# Nanobody variants against *Eubacterium cellulosolvens* precorrin-2 dehydrogenase

Target sequence: MTQKPAFPVFLDLSEKKVVVIGGGDLAQKRVSSLLDFAGAIQVISPSVTKELEELAEKGRIGWLRQEYERDRILDADLVLACTDDPSVNNDAYVACKCLGILVNNCSDAKKCDFHFPEVLHRDRLVVGIFDGEQDRTENGALSEKIKGALEAGGH

Starting nanobody, numbered sequentially: QVQLVESGGSLVQPGGSLRLSCAASGRTSLIFTTGWFRQAPGKEREFVAAINVVLGSTNYADSAKGRFTLSRDNTKNTVYLQMNSLKPDDTAVYYCAATRRWTPTTEEEEYDYWGQGTQVTVSS

The predicted pose of the binder on its target:
């Protein structure tokens, strides 16, 4: 059965809680992209990058310094399973499906209810770029071309 | 949207005790810190105490240390302020407040949600 393509929407996340499981570079990237949008962000990981630690110290995000546990995602609106252990990510995915929580499992593209586009800001304009045939290198190149077009058109 | 309702304010004699409650409803998952502030007649509102409702870590004003204790019941989305050894100077309207900040901040402008207040009166 061929999976239908993701439908692009802009969501109001200002009253939503996002729980991020994991504290590595991918978790940092996702948190950084959500900071100006999500109502609350909580990271669950025994350790995090320095940038994430600084965000927590400033009170911009919550950091629960522990391993993932299913009881810690019950109040999430969205979950990102971003650990380096695919079995932990899959357990979070299964728990979210049972609970009706939207989940992105970074270990398995087929186990994602939503995806992260490349997001470009220009004044009040927000552009999201999602390439369903993703190659991170190719997606970055397309994003740079689109950025260039926006700069040329917007002065 | 978060709503906060304080209860437990009463008239007590000096040396007495009261327990204030702050019940939260609505999108309580957005709240990391709950605090108590008070305002005596003719005075500015001042910080009393705050608790991180996830970790249980606390911050107390000097006037509260040793006499007041915060606790929480996350199953009821409620924070409690146990006030012991009450003095006439503790007479005030006590306000519950909540914030998305992770740390128990003393700055009232950092609190996003406020209750209506509950009156505590300590008189002989």
């Amino acid at each position: 059965m061929t999976q239908k393509p993701a439908f692009p929407v802009f969501l109001d996340l200002s009253e939503k809680k996002v729980v991020v499981i994991g504290g590595g570079d991918l978790a940092q990237k996702r948190v950084s992209s959500l900071l100006d949008f999500a109502g609350a962000i909580q990271v669950i990981s025994p350790s995090v990058t320095k940038e994430l630690e600084e965000l927590a110290e400033k009170g911009r995000i919550g950091w629960l310094r522990q391993e993932y546990e299913r009881d810690r995602i019950l109040d999430a609106d969205l979950v990102l399973a971003c650990t380096d252990d695919p079995s932990v990510n899959n357990d979070a995915y299964v728990a979210c499906k049972c609970l009706g929580i939207l989940v992105n499992n970074c270990s398995d593209a087929k186990k994602c209810d939503f995806h992260f586009p490349e997001v470009l800001h220009r004044d009040r304009l927000v552009v999201g770029i999602f390439d369903g045939e993703q190659d991170r290198t190719e997606n970055g190149a397309l994003s740079e071309k689109i950025k260039g077009a926006l700069e040329a058109g917007g002065h | 949207q978060v709503q906060l309702v304080e209860s437990g304010g009463s008239l007590v004699q000096p040396g007495g005790s009261l327990r204030l409650s702050c019940a939260a409803s609505g999108r309580t998952s957005l709240i990391f810190t709950t605090g108590w502030f008070r305002q005596a007649p003719g005075k500015e509102r001042e910080f009393v105490a705050a608790i991180n409702v996830v970790l249980g870590s606390t911050n107390y004003a000097d006037s509260a240390k040793g006499r007041f204790t915060l606790s929480r019941d996350n199953t009821k989305n409620t924070v409690y302020l146990q006030m012991n050894s009450l003095k006439p100077d503790d007479t005030a309207v006590y306000y519950c407040a909540a914030t998305r900040r992770w740390t128990p901040t003393t700055e009232e402008e950092e609190y996003d949600y406020w209750g209506q207040g509950t009156q505590v009166t300590v008189s002989s």

All structures and binding outcomes described here were predicted by computation, and none was measured.

## CDR2 and its flanking loops

L55→F, in CDR2, gave much lower predicted affinity than the starting design, which served as the first reference. L55 had only grazed target L64, and with phenylalanine the nanobody could not be placed reliably. A rigid aromatic ring may be too bulky for this edge of the interface.

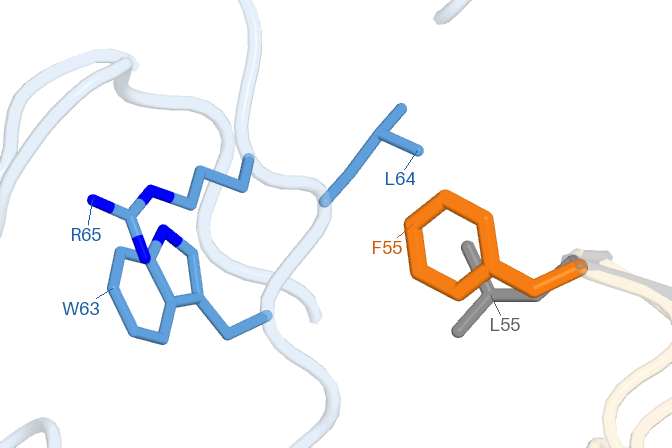
L55→F near target W63, L64 and R65, with the old side chain in gray, the new one in orange and target residues in blue. Dashes in these pictures mark polar contacts in a single prediction; a bond that most other predictions lack is treated as absent in the text.

S29→I + V54→I had a strongly negative predicted effect. In CDR1, S29 had rested against target D75, while V54 in CDR2 had brushed target Q42 and L64. The variant's binding mode was uncertain. Isoleucine offers an aspartate no polar partner, but either mutation could have been responsible.

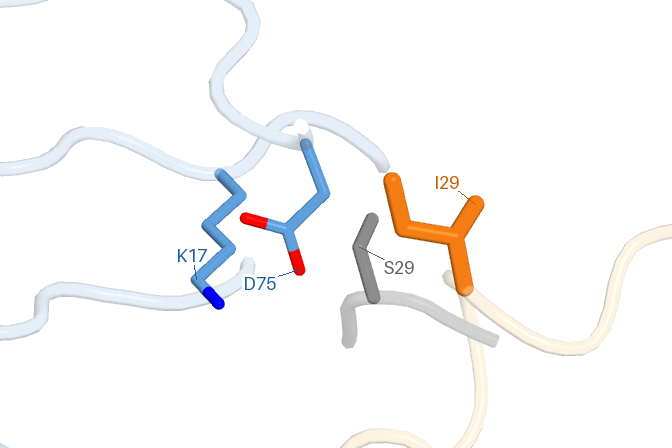
S29→I beside target K17 and D75.

With R100→H, in CDR3, predicted affinity was lower and no dependable complex emerged. R100 had formed a salt bridge with target E15 and hydrogen bonds to the backbone of target S14 and G39. Histidine, shorter and mostly uncharged, probably could not reproduce this network.

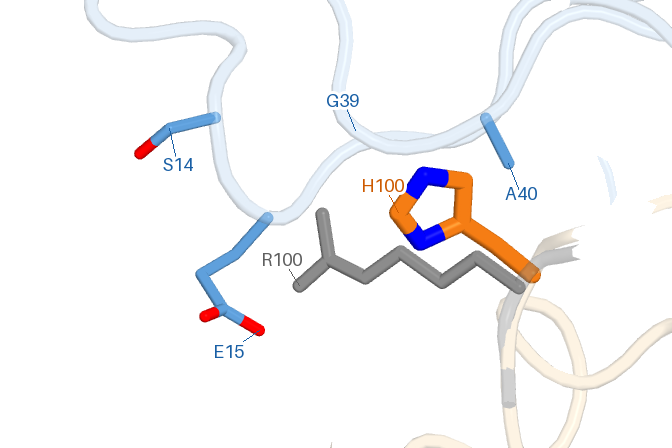
R100→H near target S14, E15, G39 and A40.

L30→F + R101→G lowered predicted affinity sharply. L30, in CDR1, had lain against target E15, K16 and K17, and R101, in CDR3, had hydrogen-bonded to the backbone of target K58. The new arrangement was unresolved, so crowding by the ring and added flexibility from glycine both remained possible causes.

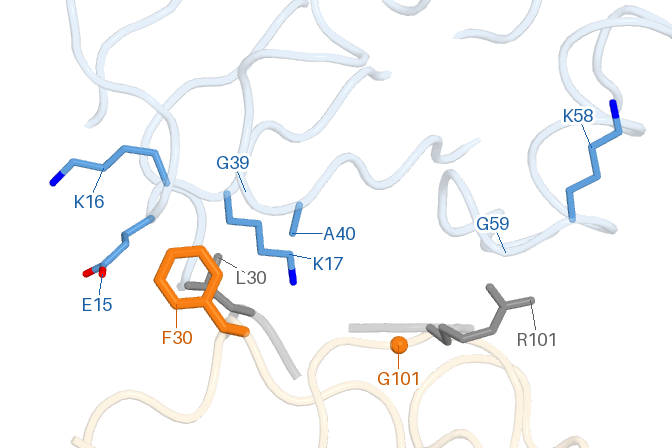
L30→F + R101→G, with target E15–K17, G39, A40, K58 and G59.

For L55→N, the predicted effect was positive, and this variant became the reference. Leucine's marginal contact with target L64 gave way to an asparagine with no persistent partner. No new contact explained the gain, although a polar side chain may suit a largely exposed position.

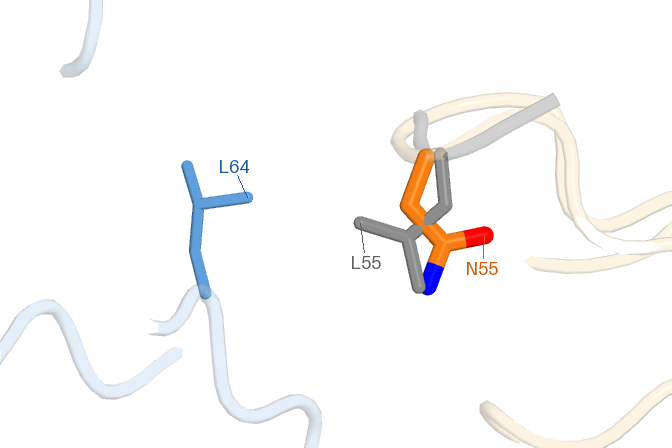
L55→N beside target L64.

## CDR1 and CDR3 along the target's strands and loops

F32→E + R100→N gave far lower predicted affinity, with no reliable placement on the target. F32, in CDR1, had covered target strand residues A40, I41, Q42 and G62. The variant put a charge on this uncharged patch and also removed the arginine that paired with target E15, and the two effects could not be separated.

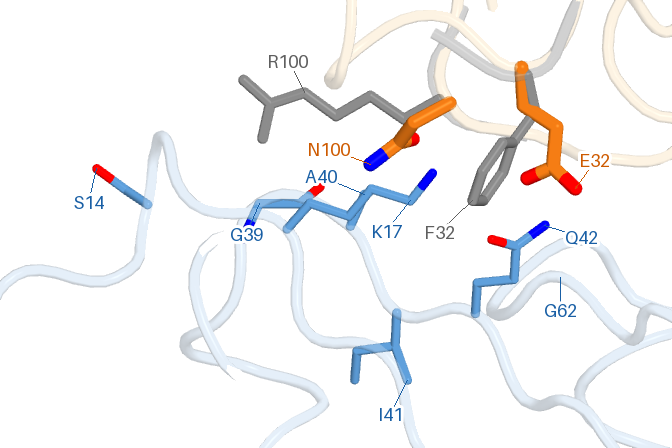
F32→E + R100→N overlaid on the earlier design's pose, near target S14, G39, A40, Q42 and G62.

Predicted affinity was higher with S29→N + N55→E, and both mutations entered the reference. Where serine had simply touched target D75, N29 lay against target K17 and D75 and hydrogen-bonded to D77 and the D75 backbone. An amide suits such a polar loop because it can both donate and accept hydrogen bonds. E55 also settled against target L64, so the gain could have come from either site.

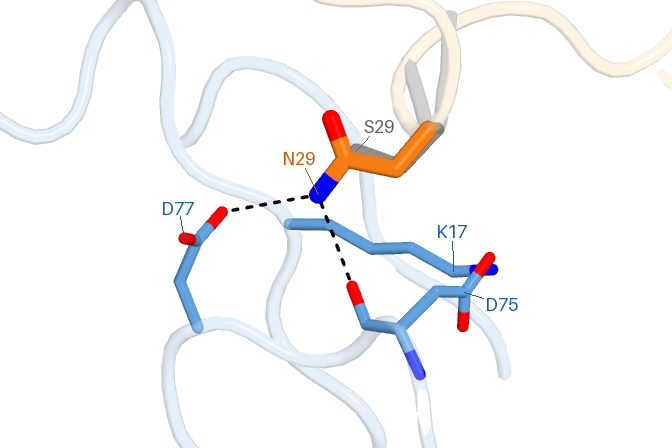
S29→N among target K17, D75 and D77.

N29→Q + R100→Y had a large negative predicted effect and left the binding geometry uncertain. Glutamine's extra carbon may have carried the amide past target D75 and D77, while tyrosine could not replace the salt bridge to target E15. Neither mutation was tested alone.

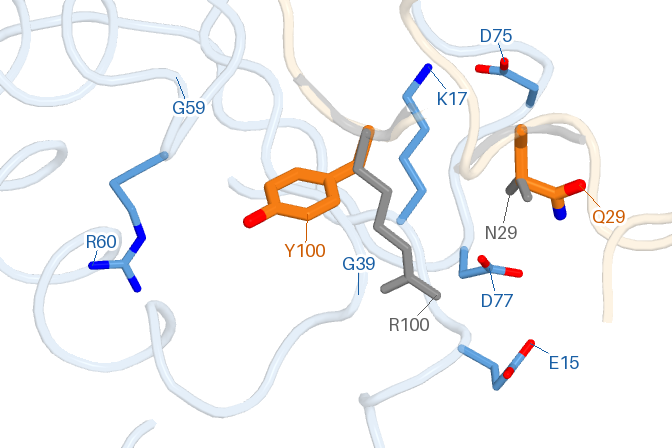
N29→Q + R100→Y, with target E15, K17, G39, D75 and D77.

Under R27→G + F32→Y, predicted affinity was much lower. Y32 kept the contact with target G62 and gained hydrogen bonds to the backbone of target I41 and Q42, but no longer lay against A40. In CDR1, R27 had hydrogen-bonded to the target E15 backbone, despite the like charge of target K16 nearby, whereas G27 made no lasting contact. The new hydrogen bonds evidently did not offset the pair's combined costs.

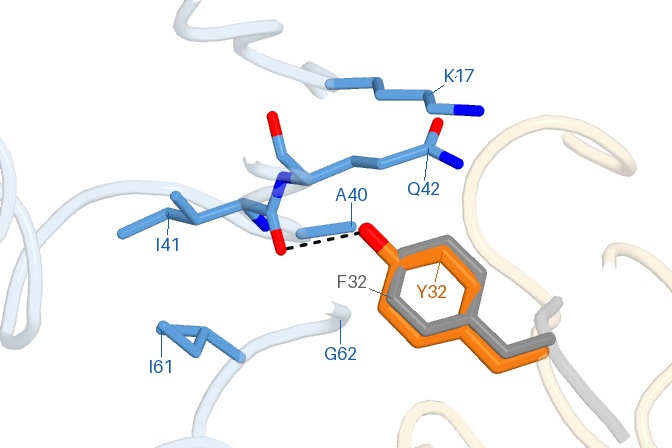
F32→Y near target A40, I41, Q42 and G62.

## CDR3 and the target's helix end

R101→I left predicted affinity essentially unchanged, and the reference was kept. Arginine's hydrogen bond to the backbone of target K58, at the end of a helix, was exchanged for a faint contact with target G59. That bond therefore appeared dispensable.

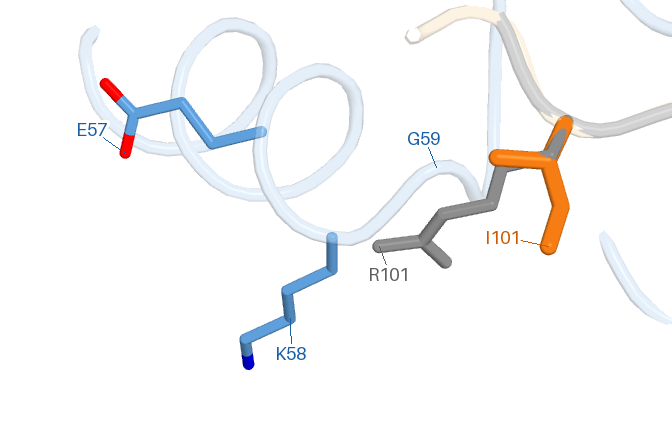
R101→I beside target E57, K58 and G59.

The predicted effect of R101→E was negative. Glutamate lost the same hydrogen bond and only skimmed target K58 and G59, forming no salt bridge with the lysine. Since isoleucine had been tolerated, the acidic group was the likelier problem, perhaps because the exposed carbonyls at a helix's C-terminal end disfavor negative charge.

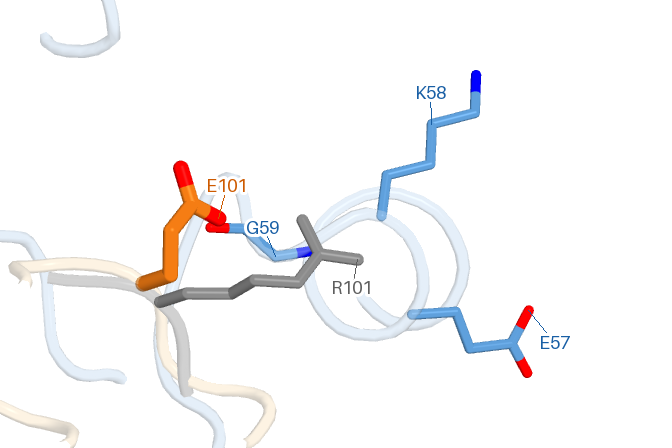
R101→E beside target E57, K58 and G59.

P104→L, also in CDR3, gave higher predicted affinity and was carried into the reference. Neither proline nor leucine made sustained contact with the target, so the contacts offered no explanation. Releasing proline's backbone constraint may have let the loop adjust.

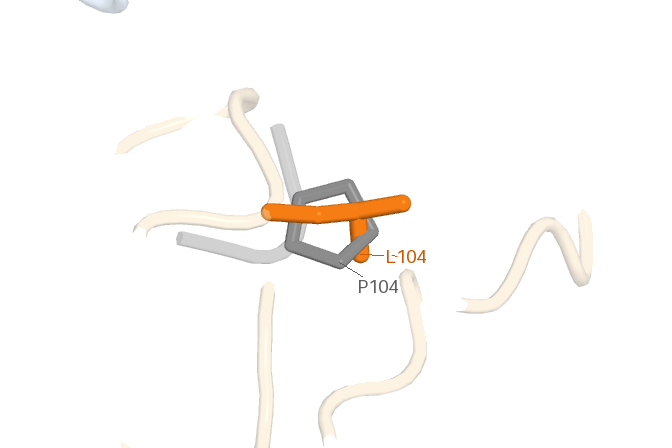
P104→L, with no target residue close enough to be drawn.

## CDR1 and CDR3 around target E15 and G59

With L30→K, predicted affinity fell steeply and the complex could not be modelled with confidence. Leucine had fitted against target E15, K16, K17 and G39. Lysine probably filled this space less well and brought a positive charge close to two target lysines.

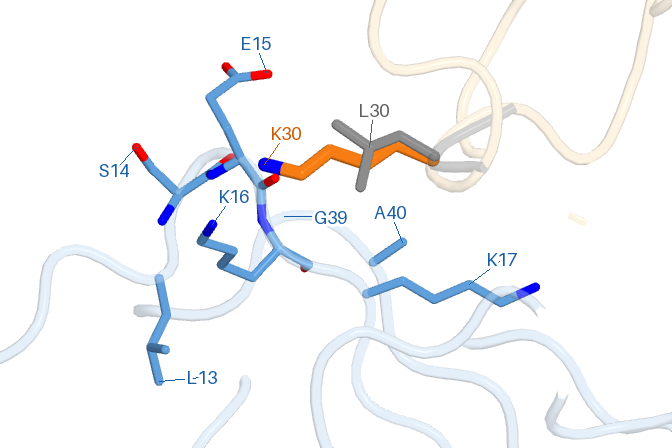
L30→K overlaid on the earlier design's pose, near target E15, K16, K17 and G39.

F32→S + R100→Q was strongly negative in its predicted effect. S32 held none of the ring's contacts with target A40, I41, Q42 and G62. Q100 merely brushed target G39 and A40, without the salt bridge to E15 or the hydrogen bond to the S14 backbone. The nanobody's L30 also lost contact with target K17, suggesting that the disruption spread beyond the mutated sites.

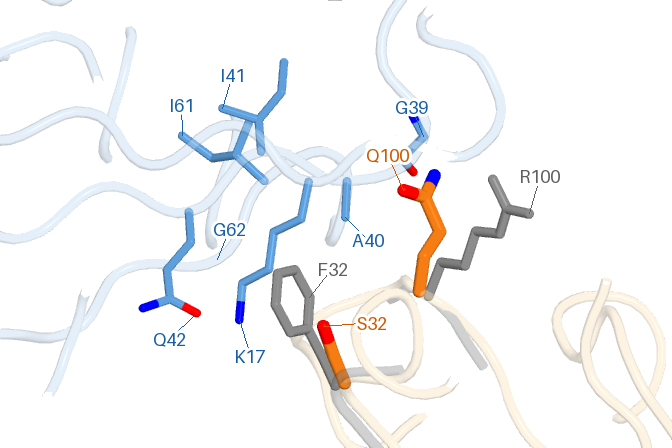
F32→S + R100→Q near target K17, G39, A40, Q42 and G62.

R101→I + E109→S, both in CDR3, raised predicted affinity, and the pair was adopted. I101 gave up the hydrogen bond to the target K58 backbone and sat against target G59. Position 109 had no stable target contact before or after. Because R101→I alone had been neutral in an earlier reference, the gain may have depended on S109 or on the L104 acquired since.

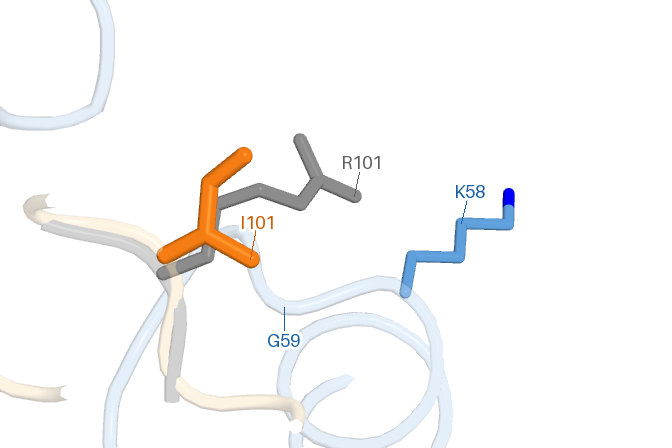
R101→I beside target K58 and G59.

Predicted affinity was far lower for R27→L + L30→R. L27 only grazed target E15, losing the hydrogen bond to its backbone and a salt bridge with target D77. R30 touched E15 but none of leucine's other partners, target K16, K17 and G39. Elsewhere in the nanobody, F32 left target G62 and R100 lost its bonds to target S14 and E15, consistent with a wider shift that could not be assigned to one mutation.

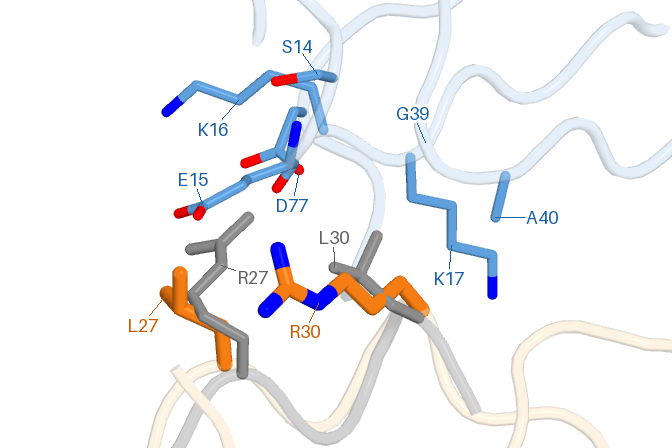
R27→L + L30→R near target E15, K16, K17, G39 and D77.

## The interface as a whole

The best design carried S29→N + L55→E + R101→I + P104→L + E109→S. Its predicted affinity was much higher than that of the starting nanobody, and its interface was modelled with confidence.

Final sequence: QVQLVESGGSLVQPGGSLRLSCAASGRTNLIFTTGWFRQAPGKEREFVAAINVVEGSTNYADSAKGRFTLSRDNTKNTVYLQMNSLKPDDTAVYYCAATRIWTLTTEESEYDYWGQGTQVTVSS

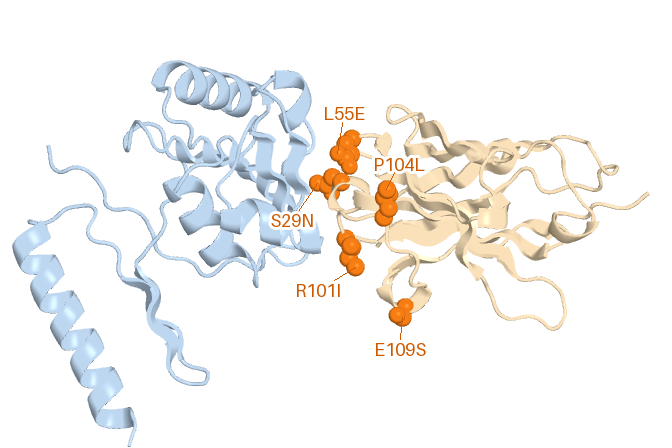
The final complex, with the target in pale blue, the nanobody in pale orange and side chains that differ from the start as orange spheres.

The predictions favored a nanobody that held target E15 from several sides: R100 paired with its charge and bonded to the neighboring S14 backbone, R27 bonded to its backbone and paired with target D77, and L30 lay along target E15–K17 and G39. They also favored F32 over target A40, Q42 and G62, and a short amide at position 29 for target D75 and D77. Support was most direct for R100 and L30, since positions 27, 29 and 32 were changed only in pairs.

Nanobody W102, never mutated, covered target G59 and I61–W63 and made a backbone hydrogen bond with G59. Beside it, I101 and T103 also met target G59, while V54 rested on target L64. Away from the main contacts, the predictions favored a polar residue at position 55, leucine at 104 and possibly serine at 109. They disfavored an aromatic ring at 55, a positive charge at 30, a negative charge at 101, and every variant tried that replaced R27, F32 or R100.